Editing a nanobody against a halobacterial DUF3006 protein

The starting design is a nanobody that lies across the strands and helices of a DUF3006 domain-containing protein from Halobacteria. All structures and binding effects described here are computed; none is measured.

Target sequence: MSATYTAVLDRIVDGETAVLLLEEDESVREERTVPVADLPEAGRHEGAVFELEVTEDSILEATYRPDAERERRERMQDRFDDLSERLSDE

Starting design: QVQLVESGGGMVQPGGSLRLSCAASGFSISILRLSWVRRAPGKGPEWVSTIEPDGSTTSYAESVEGRFTISRDNAKNTLYLQMNSLKPEDTALYYCAKAYDIGGTLLFEYWGQGTQVTVSS

A model of the two together, with the target as the first chain:
Amino acid sequence: MSATYTAVLDRIVDGETAVLLLEEDESVREERTVPVADLPEAGRHEGAVFELEVTEDSILEATYRPDAERERRERMQDRFDDLSERLSDE
Amino acid sequence: QVQLVESGGGMVQPGGSLRLSCAASGFSISILRLSWVRRAPGKGPEWVSTIEPDGSTTSYAESVEGRFTISRDNAKNTLYLQMNSLKPEDTALYYCAKAYDIGGTLLFEYWGQGTQVTVSS
């Protein structure tokens, strides 16, 4: 049985192992590890966003989503900027 | 609903200590890289400290190294910041957040509302 999740590459350990955080409803539900070489080359960096097809035991397919990565990074920066503006307004 | 809630702030004299807490609800912190970030009056946010999910690696801004200690208790789903030898320049609103390290630049999600620390005579 497989399911599709959005995942973010959280960190690369020893230059060899990618740790992906799988998300459901924008909440992290679990982590999975995969050899970094098994990921699409363009997405071999922290912050990369993937669409994963997974089973309980394995990752069947990983699709790199550069537009989703950019949108996610922009949302994080916008939130950061909103906090700065709130303090300035006082 | 995912929420981080900071507490433990207050007013303290220079040289004093405080311990901040960051409690998570709606998700588990056990697999998250977490950071403390502070905002002093009239300034933008400043990274303070980061702890990796297993607690084995911690890092600190130069301005706080040796005085602050980040820790986590995954069983209580809580992040901590022990602040010792406090200085007036440590006065700020302190937030906890999930950290991502992207090309050497930290970005943050799941911000709390912050807890105020005031260091003043």

Numbering is sequential along each chain rather than by antibody convention. The binder's CDR1 loop rests on the target strand around Val28, CDR3 spans target Val8, Asp10 and the helical Met76, and the framework covers target Phe80, Leu83 and Leu87. Each step edits the working design, the best binder so far.

The first step puts tyrosine in place of Arg33, which grazes target Asp10, Arg11 and Glu46, and leucine in place of Pro53, which rests on Arg11. The mutant is classed as lowering predicted affinity. It cannot be placed reliably, though losing a positive charge beside two acids may matter.

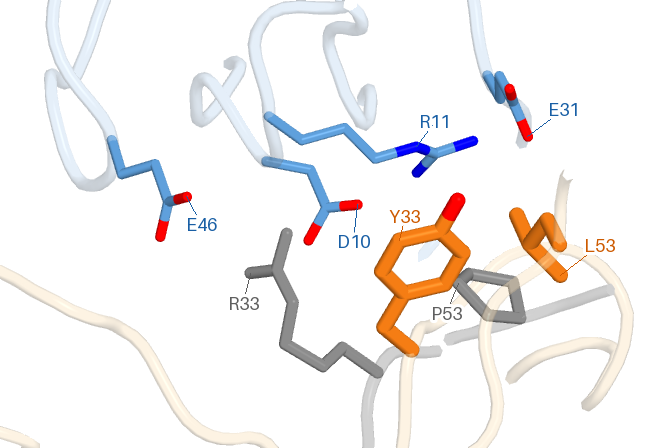
Tyrosine replaces Arg33 and leucine replaces Pro53 (old side chains gray, new orange) near target Asp10, Arg11 and Glu46 (blue). Each close-up shows one of several predicted models, with close polar atoms joined by dashes; only those that persist from model to model count as bonds in the text.

Next come asparagine in place of Ile31, which touches target Val28, Glu30 and Glu31, and isoleucine in place of Tyr100, which touches target Val8 and Met76. In short, worse binding is predicted. The pose is uncertain, but both edits shrink surfaces that probably support packing.

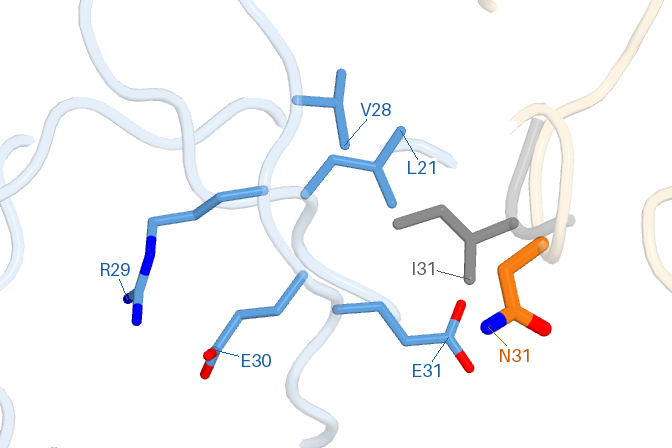
Asparagine replaces Ile31 near target Val28, Glu30 and Glu31, with the variant overlaid on the earlier pose.

The third step tries tyrosine in place of Leu32, against target Val28, and aspartate in place of Leu107, against target Arg73 and Met76. If these edits are made, binding is expected to be far poorer. No dependable pose emerges; burying a charge against methionine is one plausible cost.

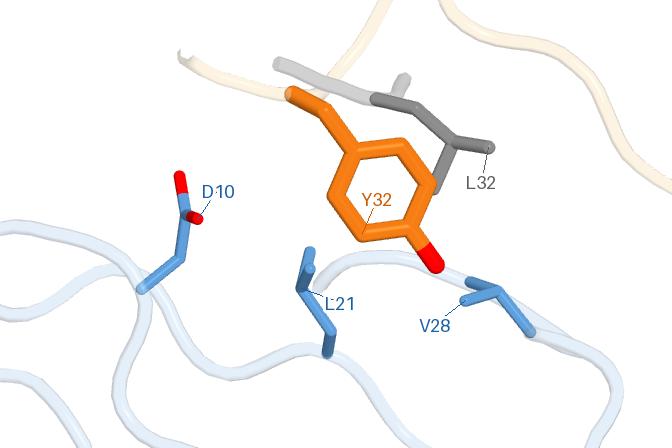
Tyrosine replaces Leu32 near target Asp10, Leu21 and Val28.

Isoleucine in place of Ser56, which has no steady partner, accompanies threonine in place of Tyr100, on target Val8 and Met76. This yields a binder predicted to grip less firmly than the working design. Its contacts are unresolved, but threonine may be too short to substitute for the ring.

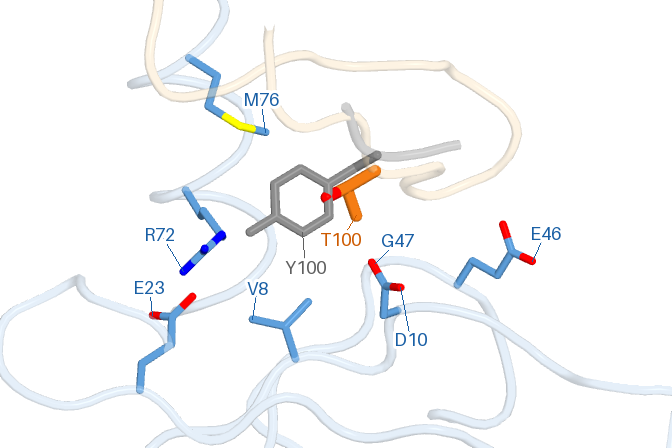
Threonine replaces Tyr100 near target Val8, Asp10 and Met76.

Isoleucine in place of Tyr100 returns with tryptophan in place of Glu109, which forms a salt bridge with target Arg72, touches Met76 and lies near the like-charged Glu23. Essentially, the pair pushes predicted binding downward. Without a trustworthy pose, loss of the ring and the bridge are only suspected causes.

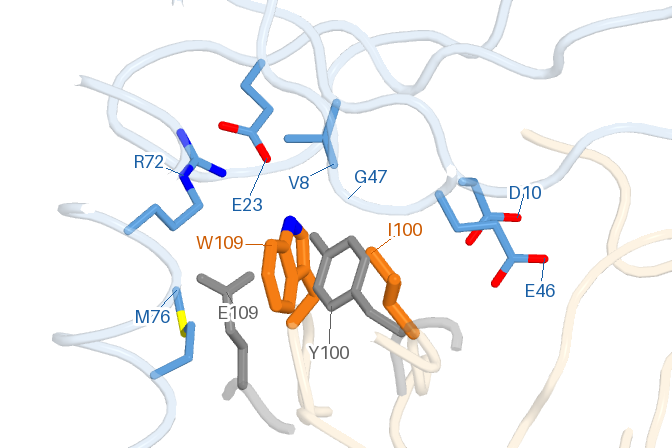
Isoleucine replaces Tyr100 and tryptophan replaces Glu109 near target Val8, Glu23, Arg72 and Met76.

Still on the starting design, the sixth step puts tryptophan in place of Tyr100, on target Val8 and Met76, and methionine in place of Ile102, on target Gly47. The computed call is better binding, and both edits are kept. Trp100 adds target Asp10 and Leu21 to the old contacts, while Met102 adds Arg73 and Met76. The broader ring and longer, flexible chain probably fill the space between strands and helix more completely, though their contributions cannot be separated.

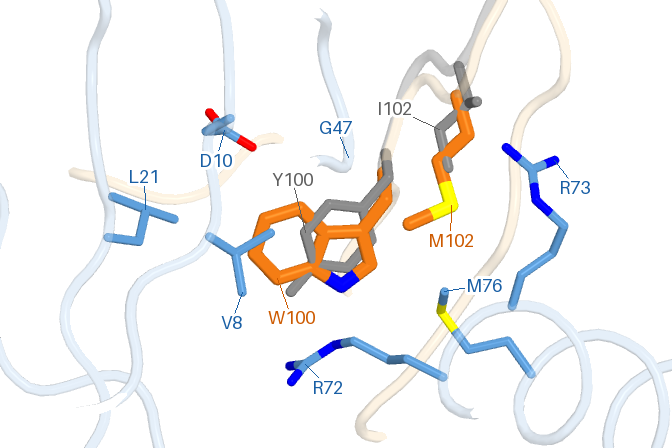
Tryptophan replaces Tyr100 and methionine replaces Ile102 near target Val8, Leu21, Gly47 and Met76.

Tyrosine in place of Ile31, now touching target Leu21, Val28, Glu30 and Glu31, comes with glutamine in place of Ala99, which brushes target Asp10. The prediction classes this mutant as affinity-reducing. Tyr31 keeps its partners except Leu21, and Gln99 finds no steady one, so the added bulk apparently buys nothing.

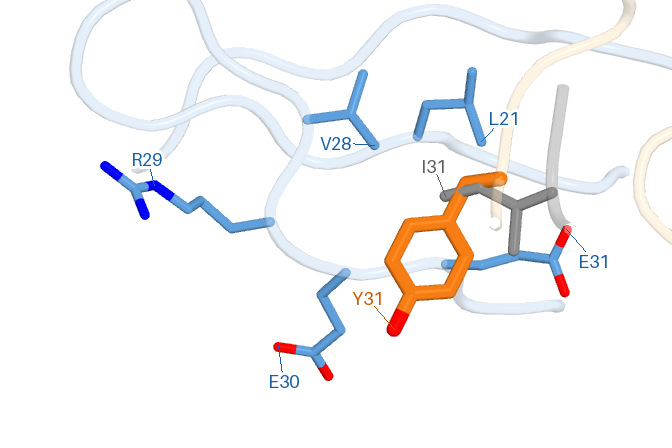
Tyrosine replaces Ile31 near target Leu21, Val28 and Glu30.

The eighth step puts tyrosine in place of Trp100, on target Val8, Asp10, Leu21 and Met76, and valine in place of Met102, on target Gly47, Arg73 and Met76. Put briefly, far worse binding is expected. Tyr100 hydrogen-bonds to target Arg72 but packs only against Met76, and Val102 merely skims target Glu46. Binder Arg33 also loses a salt bridge to Asp10. The new hydrogen bond seems poor compensation for the lost packing.

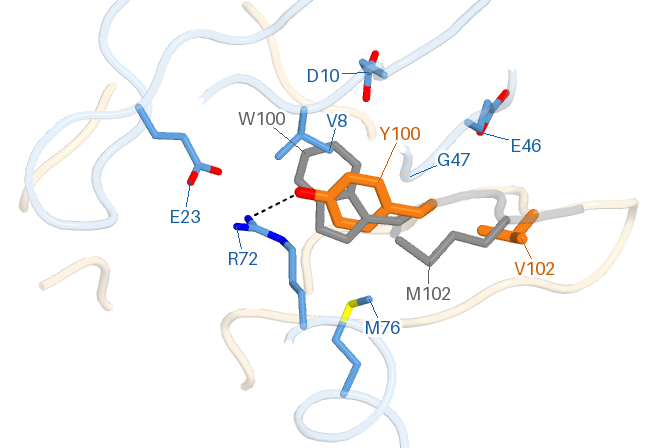
Tyrosine replaces Trp100 and valine replaces Met102 near target Val8, Glu46, Arg72 and Met76.

Next are aspartate in place of Phe108, against target Phe80, and tryptophan in place of Tyr110, against target Val28. If both are made, modelled binding is far poorer. The variant has no reliable placement; trading an aromatic contact for a charge may be responsible.

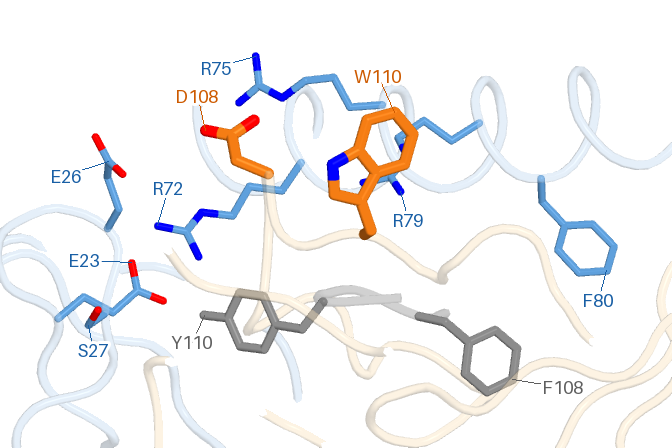
Aspartate replaces Phe108 and tryptophan replaces Tyr110 near target Glu26, Ser27, Arg79 and Phe80.

The tenth step combines tyrosine in place of Lys98, salt-bridged to target Asp10, with aspartate in place of Leu107, on target Arg73 and Met76. The resulting binder is predicted to grip far less firmly than the working design. Its pose is unsettled, but both edits make it more negative, which may suit this acidic target badly.

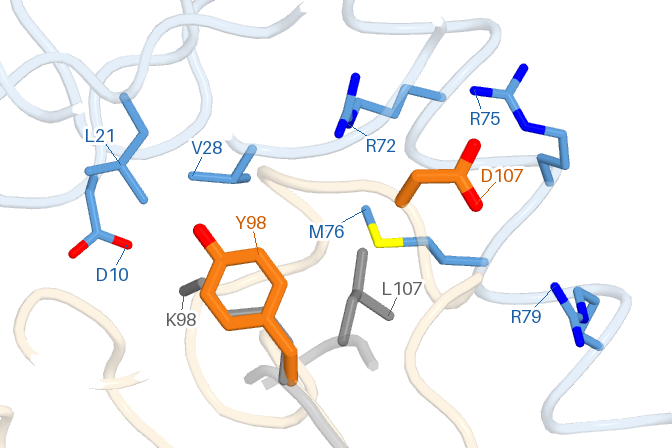
Tyrosine replaces Lys98 and aspartate replaces Leu107 near target Asp10 and Met76, with the variant overlaid on the earlier pose.

Asparagine in place of Asp101, close to the like-charged target Glu46, is paired with tyrosine in place of Leu107, on target Arg73 and Met76. In effect, these edits push predicted binding upward, and both are carried forward. Asn101 lightly touches target Glu46 and Gly47, while Tyr107 keeps leucine's contacts and reaches target Gln77. Relief of repulsion, wider coverage of the helix, or both could explain the gain.

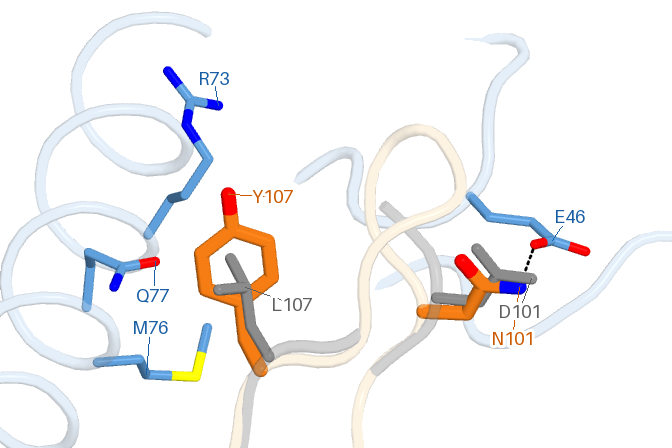
Asparagine replaces Asp101 and tyrosine replaces Leu107 near target Glu46, Arg73, Met76 and Gln77.

The twelfth step puts asparagine in place of Met102, on target Gly47, Arg73 and Met76, and valine in place of Glu109, the partner of target Arg72. The computed call is far worse binding. The binder shifts, Asn102 makes only glancing contacts, and Val109 retains Met76 without the salt bridge. New contacts elsewhere apparently cannot offset the lost packing and charge pairing.

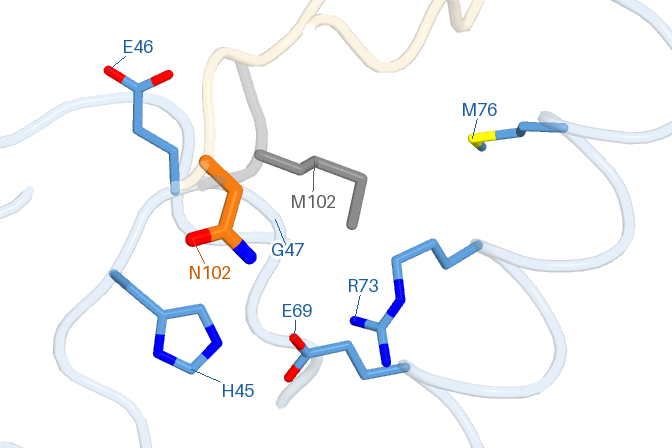
Asparagine replaces Met102 near target Glu46, Gly47, Arg73 and Met76.

Lysine in place of Trp100, now against target Val8, Asp10, Leu21, Val28 and Met76, accompanies leucine in place of Asn101, which skims target Glu46 and Gly47. This mutant is classed as sharply reducing predicted affinity. No credible pose results, but a slender, charged chain probably fits tryptophan's largely nonpolar site poorly.

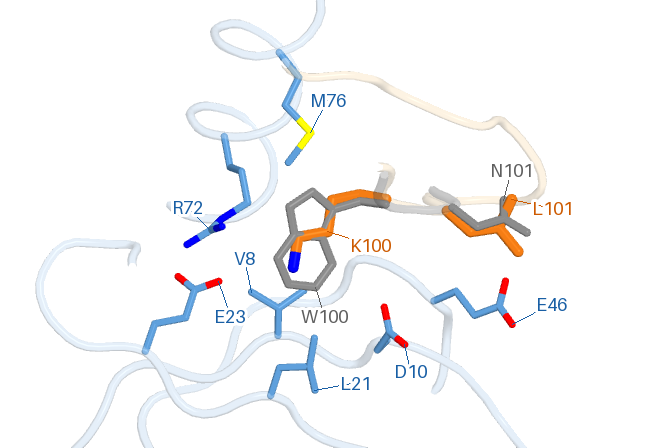
Lysine replaces Trp100 and leucine replaces Asn101 near target Val8, Leu21, Glu46 and Met76.

Next come asparagine in place of Arg33, salt-bridged to target Asp10, and tyrosine in place of Asn101, beside target Glu46 and Gly47. The short version is worse predicted binding. Asn33 hydrogen-bonds to Asp10, Tyr101 makes a backbone-to-backbone hydrogen bond with Gly47, and binder Val2 leaves target Ser27. These neutral bonds may be worth less than the charge pair.

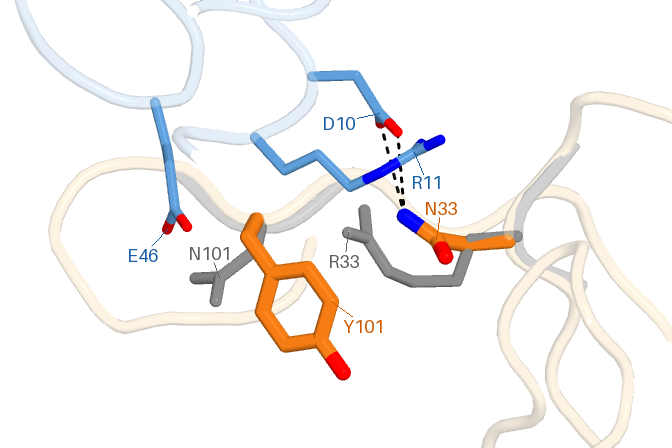
Asparagine replaces Arg33 and tyrosine replaces Asn101 near target Asp10, Arg11 and Glu46.

The fifteenth step tries glycine in place of Ile31, on target Leu21, Val28, Glu30 and Glu31, and valine in place of Met102, on target Gly47, Arg73 and Met76. With these edits, binding is expected to be far poorer. Gly31 offers only a backbone hydrogen bond to target Arg11, Val102 retains only Arg73, and binder Arg33 swaps target Asp10 for Glu46. Both truncations probably leave gaps in the packing.

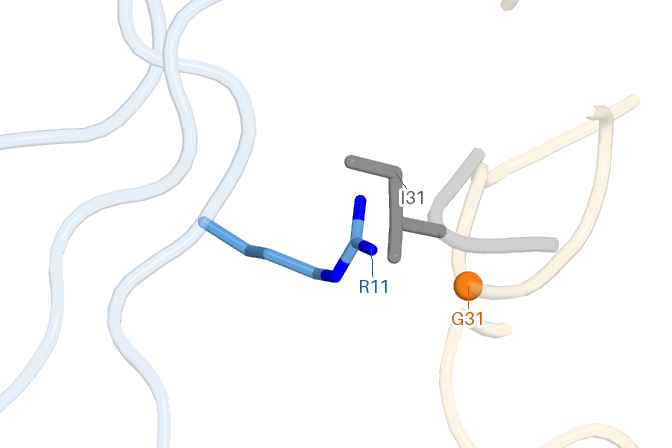
Glycine replaces Ile31 near target Arg11, with the old binder overlaid on the new pose.

Threonine in place of Leu32, against target Val28, then joins isoleucine in place of Ser56, which lacks a steady partner. This yields a binder predicted to grip more firmly, and it becomes the working design. Thr32 scarcely reaches Val28 and Ile56 makes no lasting contact, so their own contacts do not explain the gain. Elsewhere, binder Gly26 and Tyr110 gain hydrogen bonds to target Ser27 and the Val28 backbone, respectively, while binder Ile31 leaves Leu21 and Lys98 loses its bridge to Asp10. A smaller residue at 32 may let the binder settle differently against the strand.

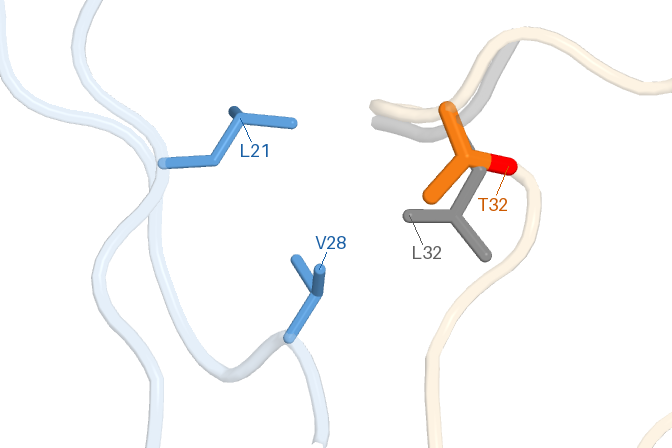
Threonine replaces Leu32 near target Leu21 and Val28.

The seventeenth step puts tyrosine in place of both Ile31, on target Val28, Glu30 and Glu31, and Trp100, on target Val8, Asp10, Leu21, Val28 and Met76. Essentially, this pushes predicted binding steeply downward. Tyr31 only brushes target Asp10 and Arg11, Tyr100 keeps just Val8 and Met76, and the newly gained hydrogen bonds disappear, suggesting a loosened hold on the strands.

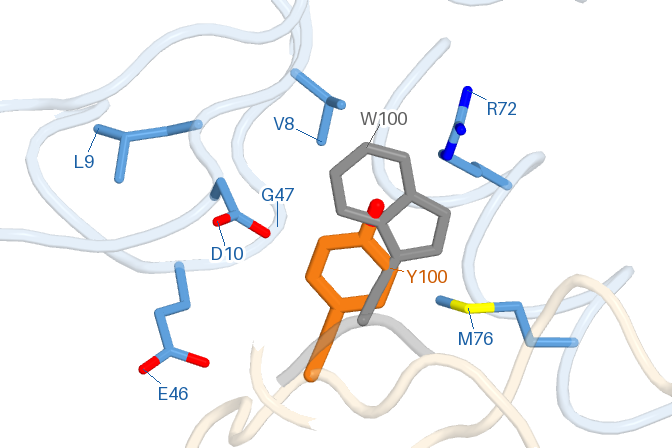
Tyrosine replaces Trp100 near target Val8, Asp10 and Met76.

The best design overall comes from the sixteenth step. It carries Thr32, Ile56, Trp100, Asn101, Met102 and Tyr107, has a confidently modelled interface, and is predicted to bind far better than the start.

Final design: QVQLVESGGGMVQPGGSLRLSCAASGFSISITRLSWVRRAPGKGPEWVSTIEPDGITTSYAESVEGRFTISRDNAKNTLYLQMNSLKPEDTALYYCAKAWNMGGTLYFEYWGQGTQVTVSS

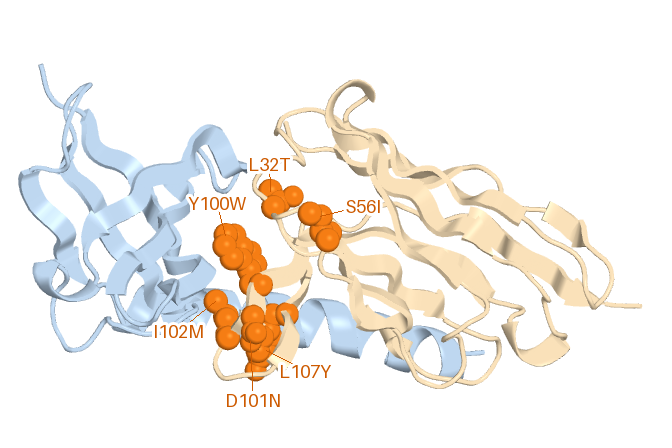
The final complex shows the target in pale blue and the binder in pale orange, with side chains changed from the start as orange spheres.

Because edits came in pairs, preferences at single positions remain inferences. At the centre of the interface, the predictions favor large side chains that join the target's strands and helix: tryptophan at binder position 100 and methionine at 102. They favor aromatic Tyr107, Phe108 and Trp111 along the helix from target Arg73 to Leu83, and branched, nonpolar Ile31 beside a small Thr32 on the strand, where binder Gly26 and Tyr110 supply hydrogen bonds.

Around this core, they favor matched charges, with binder Arg33 facing target Asp10, binder Glu109 facing target Arg72, and neutral Asn101 near target Glu46. They disfavor smaller or charged residues at 100, short ones at 102, glycine, asparagine or tyrosine at 31, and aspartate at 107 or 108, where the target presents Met76 and Phe80.